Minibinder mutations against the RNA-binding protein Hfq

The binder covered a surface of Hfq, from Aquificota, where a helix bearing leucine and phenylalanine lay beside a strand with accessible backbone, bordered by loops. All structures and binding effects here were predicted rather than measured, and could be mistaken.

Target sequence: MAKKKGRLQEQFLNAIRKEKVRVNVYLVNGVKLEGKIRYFDPFTILLKEGPRQVLVYKHAITTVIPKREIEFELEEEQQ

Starting binder: SSAAERILRLAEEGGYSSEGEPAFIAEAIRLLRERPELIEEVARETIRRLMARGRMHLAAQLQFFLDNSEFEYRALQ

The binder met Hfq mainly through its fourth helix, where the mutations lay unless noted. Each mutant was compared with the reference, the best design so far, beginning with the starting binder.

The first mutant changed methionine 56 to glutamate and glutamine 61 to asparagine. Met56 had touched target Phe72 and Leu74; Gln61 had touched target Phe12, Ile65 and Pro66, its backbone hydrogen-bonding to Thr63. The calculation disfavored the pair. No reliable complex emerged, perhaps because a charge faced hydrophobic residues.

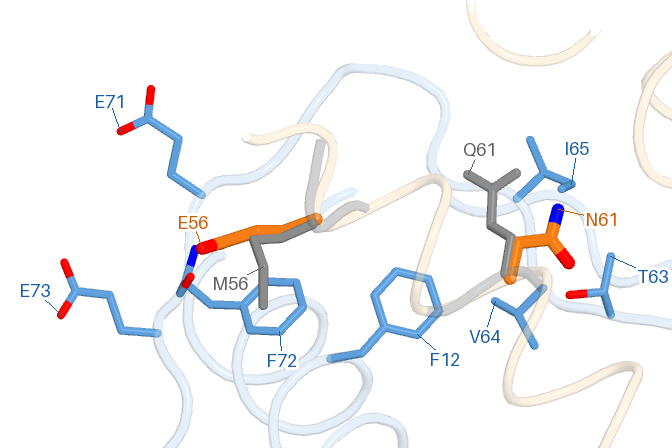
Glutamine 61 to asparagine and methionine 56 to glutamate, overlaid on the reference pose near target Phe12 and Phe72, with old side chains gray, new ones orange and target residues blue. In every panel, a dashed line is a polar contact in that particular model; the description keeps to bonds found in a majority of the models.

Aspartate 67, hydrogen-bonded to target Gln9, was changed to glutamate. This was predicted to be damaging. The binder's placement became uncertain, suggesting that the bond suited the shorter acid.

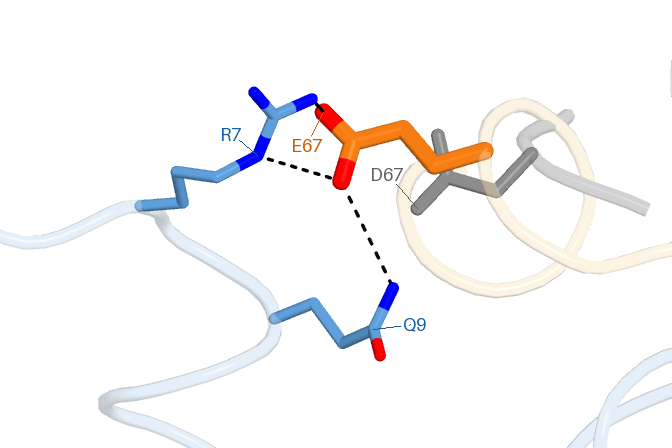
Aspartate 67 to glutamate, with target Arg7 and Gln9.

Phenylalanine 65 to histidine replaced a ring that only grazed target Thr62 and Thr63. The mutant was predicted to bind more weakly and had no dependable pose. Such light contacts did not explain the loss.

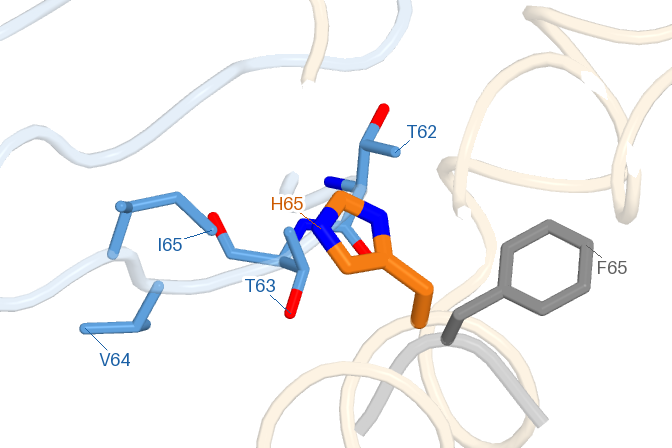
Phenylalanine 65 to histidine, overlaid on the reference pose near target Thr62 and Thr63.

Alanine 60 to glycine removed a methyl group resting on target Leu8 and Phe12. The calculation disfavored it and could not place the binder reliably. Lost packing or glycine's flexibility may have mattered in this background.

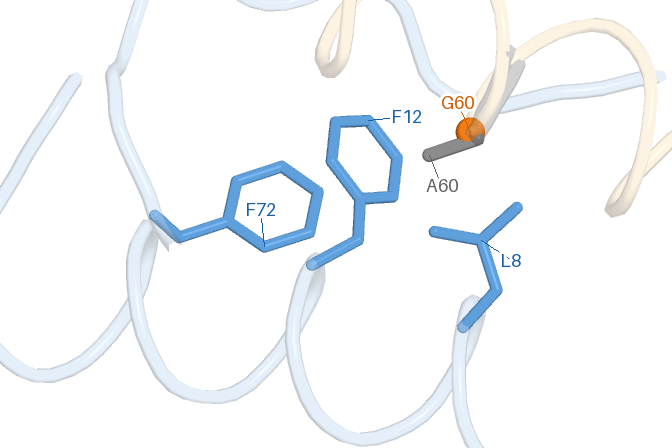
Alanine 60 to glycine, overlaid on the reference pose near target Leu8 and Phe12.

Glutamine 61 to serine shortened the side chain lying against target Phe12, Ile65 and Pro66. It was strongly favored by the calculation and became the reference. Ser61 kept the backbone bond to target Thr63 and added a hydrogen bond to the backbone of Val64, so a small hydroxyl probably fitted the strand better. Binder Phe24 and His57 gained contacts with target Ile65 and Pro66, respectively, while binder Gly20 lost its bond to target Tyr26.

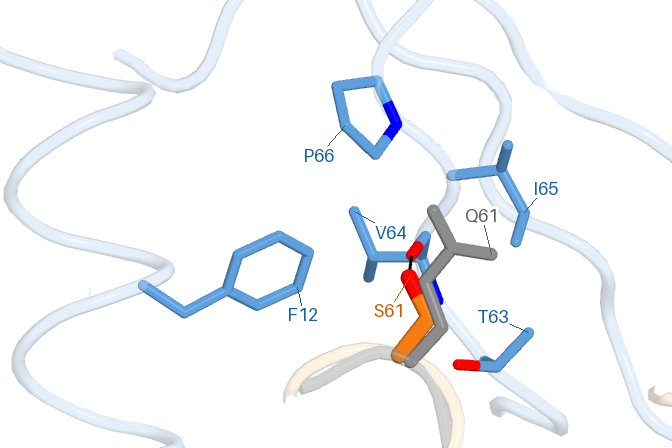
Glutamine 61 to serine, with target Phe12, Thr63 and Val64.

Serine 61 to alanine removed that hydroxyl, and glutamine 63 to glutamate altered a neighbor of target Lys5 and Leu8. Together they were predicted to be damaging. Ala61 lost the bond to target Val64, and Glu63 retained only target Leu8; either loss could have contributed.

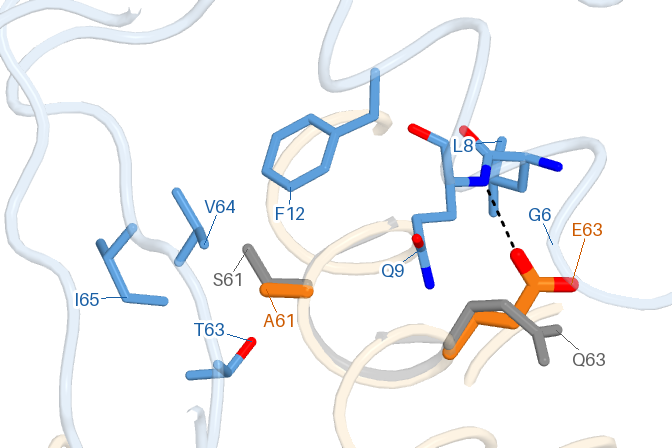
Serine 61 to alanine and glutamine 63 to glutamate, with target Leu8 and Val64.

Arginine 44 to tryptophan, in the third helix, accompanied asparagine 68 to serine. Arg44 had no lasting target contact, whereas Asn68 bonded to the backbone of target Ile61. This mutant was predicted to bind much more weakly. No convincing complex formed; serine may have fallen short of the target, or tryptophan may have disturbed the binder's fold.

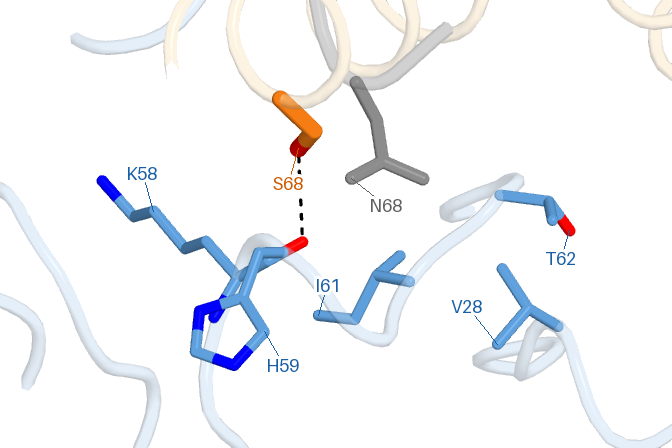
Asparagine 68 to serine, with target Lys58 and Ile61.

Proline 22 to tyrosine changed a loop residue touching target Tyr26 and Ile65, while serine 61 to leucine replaced the partner of target Thr63 and Val64. The calculation strongly disfavored the combination. Its pose was unresolved, possibly because leucine crowded the strand, although the loop mutation could also have been responsible.

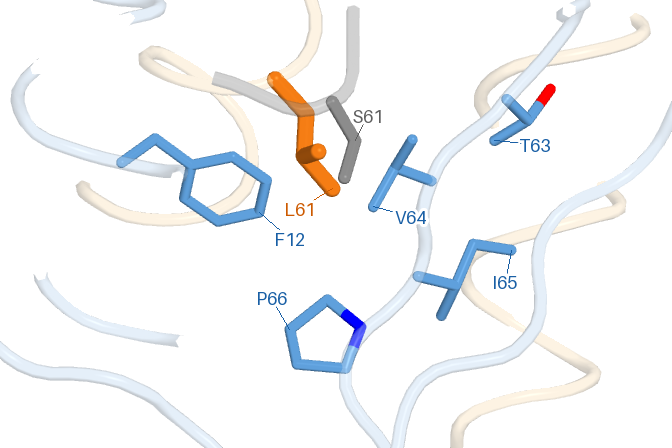
Serine 61 to leucine, with target Phe12, Thr63 and Val64.

Alanine 60 to glycine was tried with Ser61 present, where the alanine touched target Leu8, Phe12 and Phe72. It was predicted to be highly advantageous and was carried forward. Gly60 merely brushed target Phe12, and binder His57 and Phe71 lost contact with target Pro66 and His59, so contacts did not explain the gain. Only position 61 distinguished this from the earlier glycine mutant; perhaps two small residues together let the helix sit better.

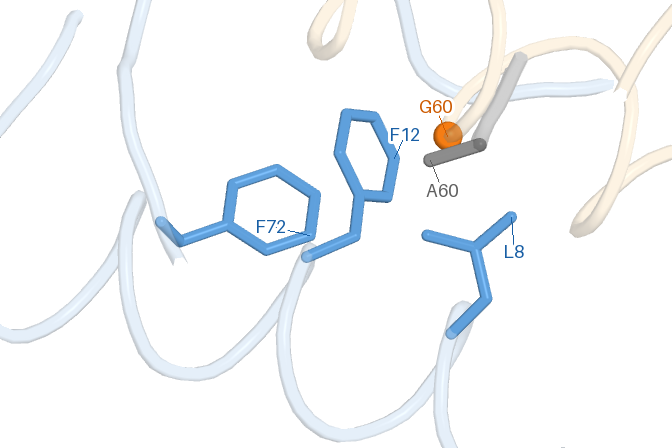
Alanine 60 to glycine, with target Leu8, Phe12 and Phe72.

Histidine 57 to serine and glutamate 72 to isoleucine replaced residues touching target Glu69 and His59, respectively. The mutant was predicted to bind more tightly and became the reference. Ser57 stayed against target Glu69 and bonded to the backbone of Ile70. Binder Ile72 met target Thr62, and binder Phe71 regained target His59. The new bond, the nonpolar packing or both may have helped.

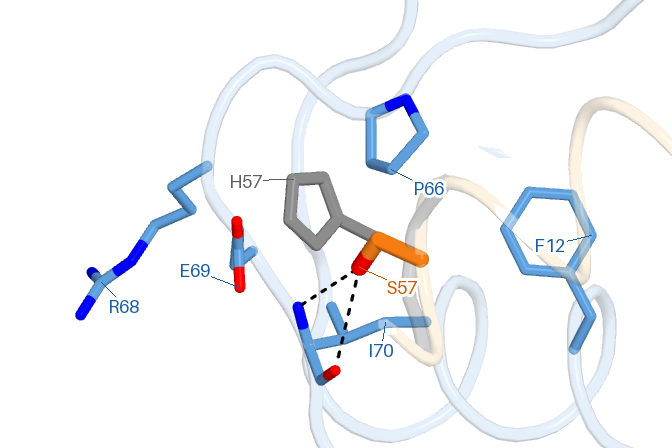
Histidine 57 to serine, with target Glu69 and Ile70.

Glycine 60, in faint contact with target Leu8 and Phe12, was changed to glutamate. This was predicted to be severely damaging. The binder found no trustworthy position, plausibly because a large, charged group faced a hydrophobic patch.

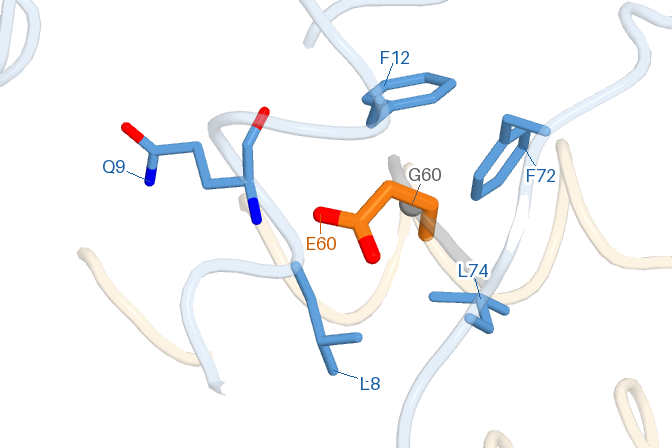
Glycine 60 to glutamate, with target Leu8, Phe12 and Phe72.

Phenylalanine 65 to leucine altered the residue skimming target Thr62 and Thr63. It was predicted to be tolerated, leaving the reference unchanged. Leucine touched both just as lightly, and binder Ile29 reached target Thr62. Given the earlier histidine result, hydrophobicity seemed more important here than a ring.

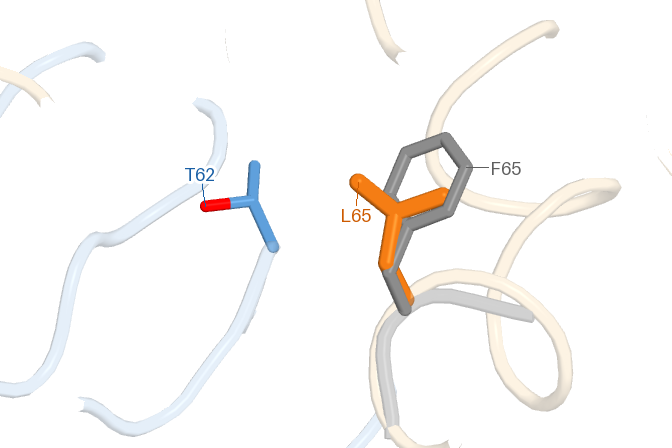
Phenylalanine 65 to leucine, with target Thr62.

Asparagine 68 to tryptophan was paired with phenylalanine 71 to asparagine. Asn68 had bonded to the backbone of target Lys58 and Ile61, and Phe71 had leaned on target His59. The pair was predicted to be neutral and was not kept. Trp68 lay against target Lys58 and His59, perhaps trading hydrogen bonds for packing. Asn71 still touched target His59, and binder Ile29 met target Thr62.

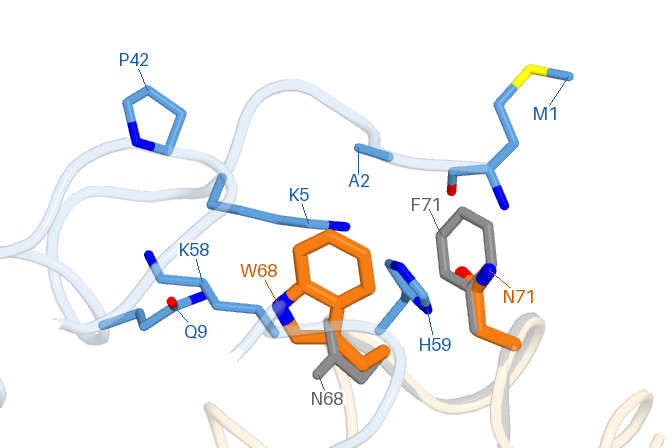
Asparagine 68 to tryptophan and phenylalanine 71 to asparagine, with target Lys58 and His59.

Phenylalanine 64 to valine shrank a residue nestled among target Gln9, Leu13, Ile45, Lys58, Ile61, Thr63 and Val64. The calculation showed no clear preference, and the reference stood. The valine touched target Gln9, Phe12 and Thr63, while binder Gln63 gained target Gln9, which may have offset the shallower fit.

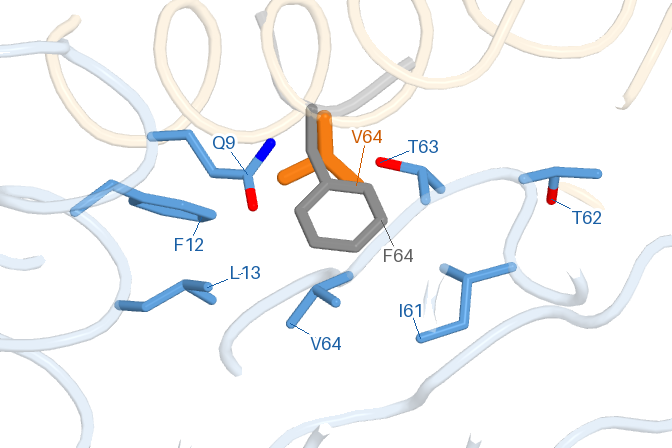
Phenylalanine 64 to valine, with target Gln9, Phe12 and Thr63.

Serine 61 to glutamate and isoleucine 72 to lysine put charges where serine had bonded to target Thr63 and Val64 and isoleucine had touched Thr62. Much weaker binding was predicted, with no settled pose. Glutamate probably fitted poorly against the strand, but its effect was not isolated.

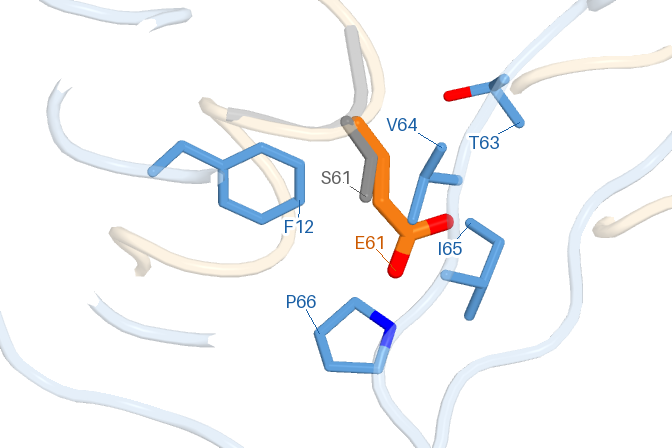
Serine 61 to glutamate, overlaid on the reference pose near target Thr63 and Val64.

Proline 22 to isoleucine changed the loop contact with target Tyr26 and Ile65, and phenylalanine 64 to tryptophan enlarged the ring beside target Leu13 and Ile45. The calculation strongly disfavored this mutant. Ile22 only grazed target Tyr26, while Trp64 kept the old ring's neighbors. Binder Tyr16 and Glu21 gained contacts, but binder Phe24, Asp67 and Asn68 lost theirs with target Ile65, Gln9 and Ile61, respectively. Either mutation might have shifted the binder.

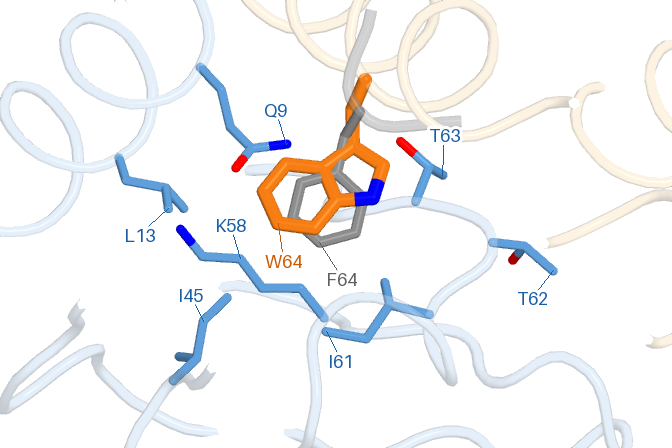
Phenylalanine 64 to tryptophan, with target Gln9, Leu13 and Ile45.

Phenylalanine 64 to isoleucine, in that same pocket, came with phenylalanine 71 to tyrosine, beside target His59. The pair was predicted to be tolerated but was not adopted. Ile64 touched target Gln9, Phe12, Leu13, Thr63 and Val64, and Tyr71 kept target His59. A branched hydrophobic residue apparently filled enough of the pocket.

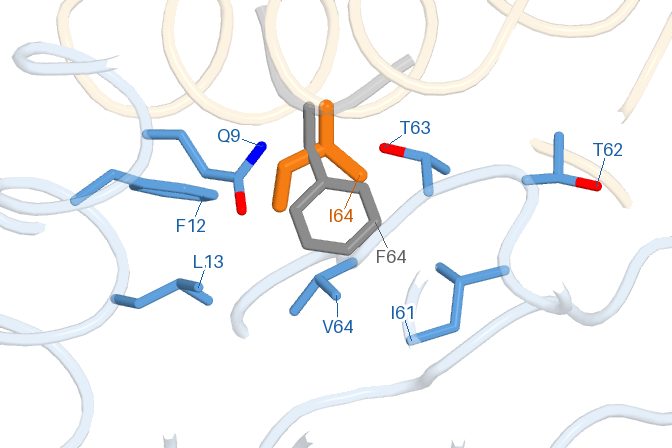
Phenylalanine 64 to isoleucine, with target Phe12, Leu13 and Val64.

Arginine 55 to asparagine replaced a loop residue salt-bridged to target Glu69, and glycine 60 to tyrosine added a ring where glycine had skimmed target Leu8 and Phe12. The mutant was predicted to bind far more weakly. Tyr60 reached target Phe12, Phe72 and Leu74, but the salt bridge vanished, and binder Ser57 and Phe64 lost target Glu69 and Lys58. The missing charge or a ring wedging the helix away could have been the cause.

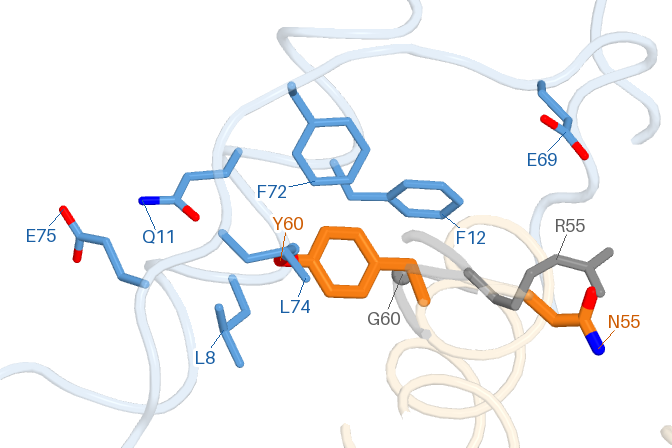
Glycine 60 to tyrosine and arginine 55 to asparagine, with target Phe12, Glu69 and Phe72.

Asparagine 68 to tyrosine removed the amide bonded to the backbone of target Lys58 and Ile61. Predicted binding was about the same, and the reference was retained. Tyr68 rested on target Lys58 and His59, as tryptophan had, again suggesting that aromatic packing could replace those bonds.

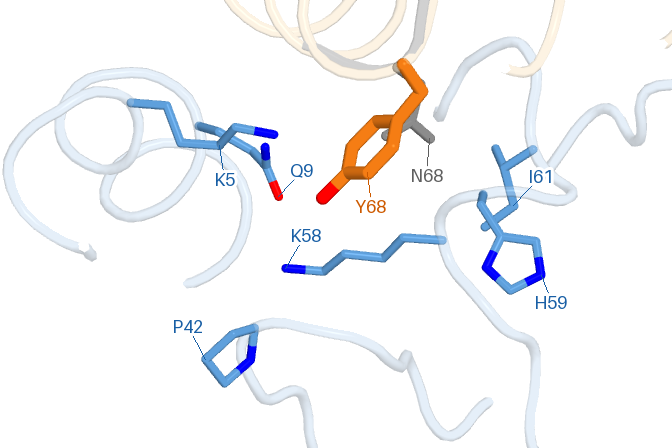
Asparagine 68 to tyrosine, with target Lys58, His59 and Ile61.

The best design combined histidine 57 to serine, alanine 60 to glycine, glutamine 61 to serine and glutamate 72 to isoleucine. The calculation strongly favored it over the start and modelled its interface with confidence.

Final binder: SSAAERILRLAEEGGYSSEGEPAFIAEAIRLLRERPELIEEVARETIRRLMARGRMSLAGSLQFFLDNSEFIYRALQ

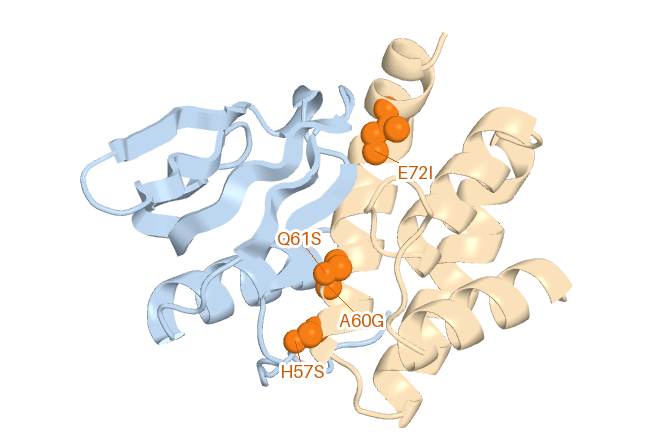
The final complex, with Hfq pale blue, the binder pale orange and side chains differing from the start as orange spheres.

Overall, the predictions favored a binder helix with small residues at the center of its contact face: serine at 61, bonding to the target strand, and glycine at 60, favored only once that serine was present. Binder position 64 carried the broadest packing and accepted phenylalanine, valine or isoleucine, while 65 accepted phenylalanine or leucine. Aspartate was preferred to glutamate at 67, opposite target Gln9, and 68 took either a hydrogen-bonding asparagine or a large aromatic residue. Toward the helix ends, Ser57 and Ile72 were favored as a pair.

The predictions argued against glutamate at binder position 60, histidine at 65 and long side chains at 61. Less certainly, because the evidence came from double mutants, they also argued against tyrosine at 60, tryptophan at 64 and serine at 68, and for keeping the nonpolar contacts of binder Pro22 and Met56 and the salt bridge of Arg55.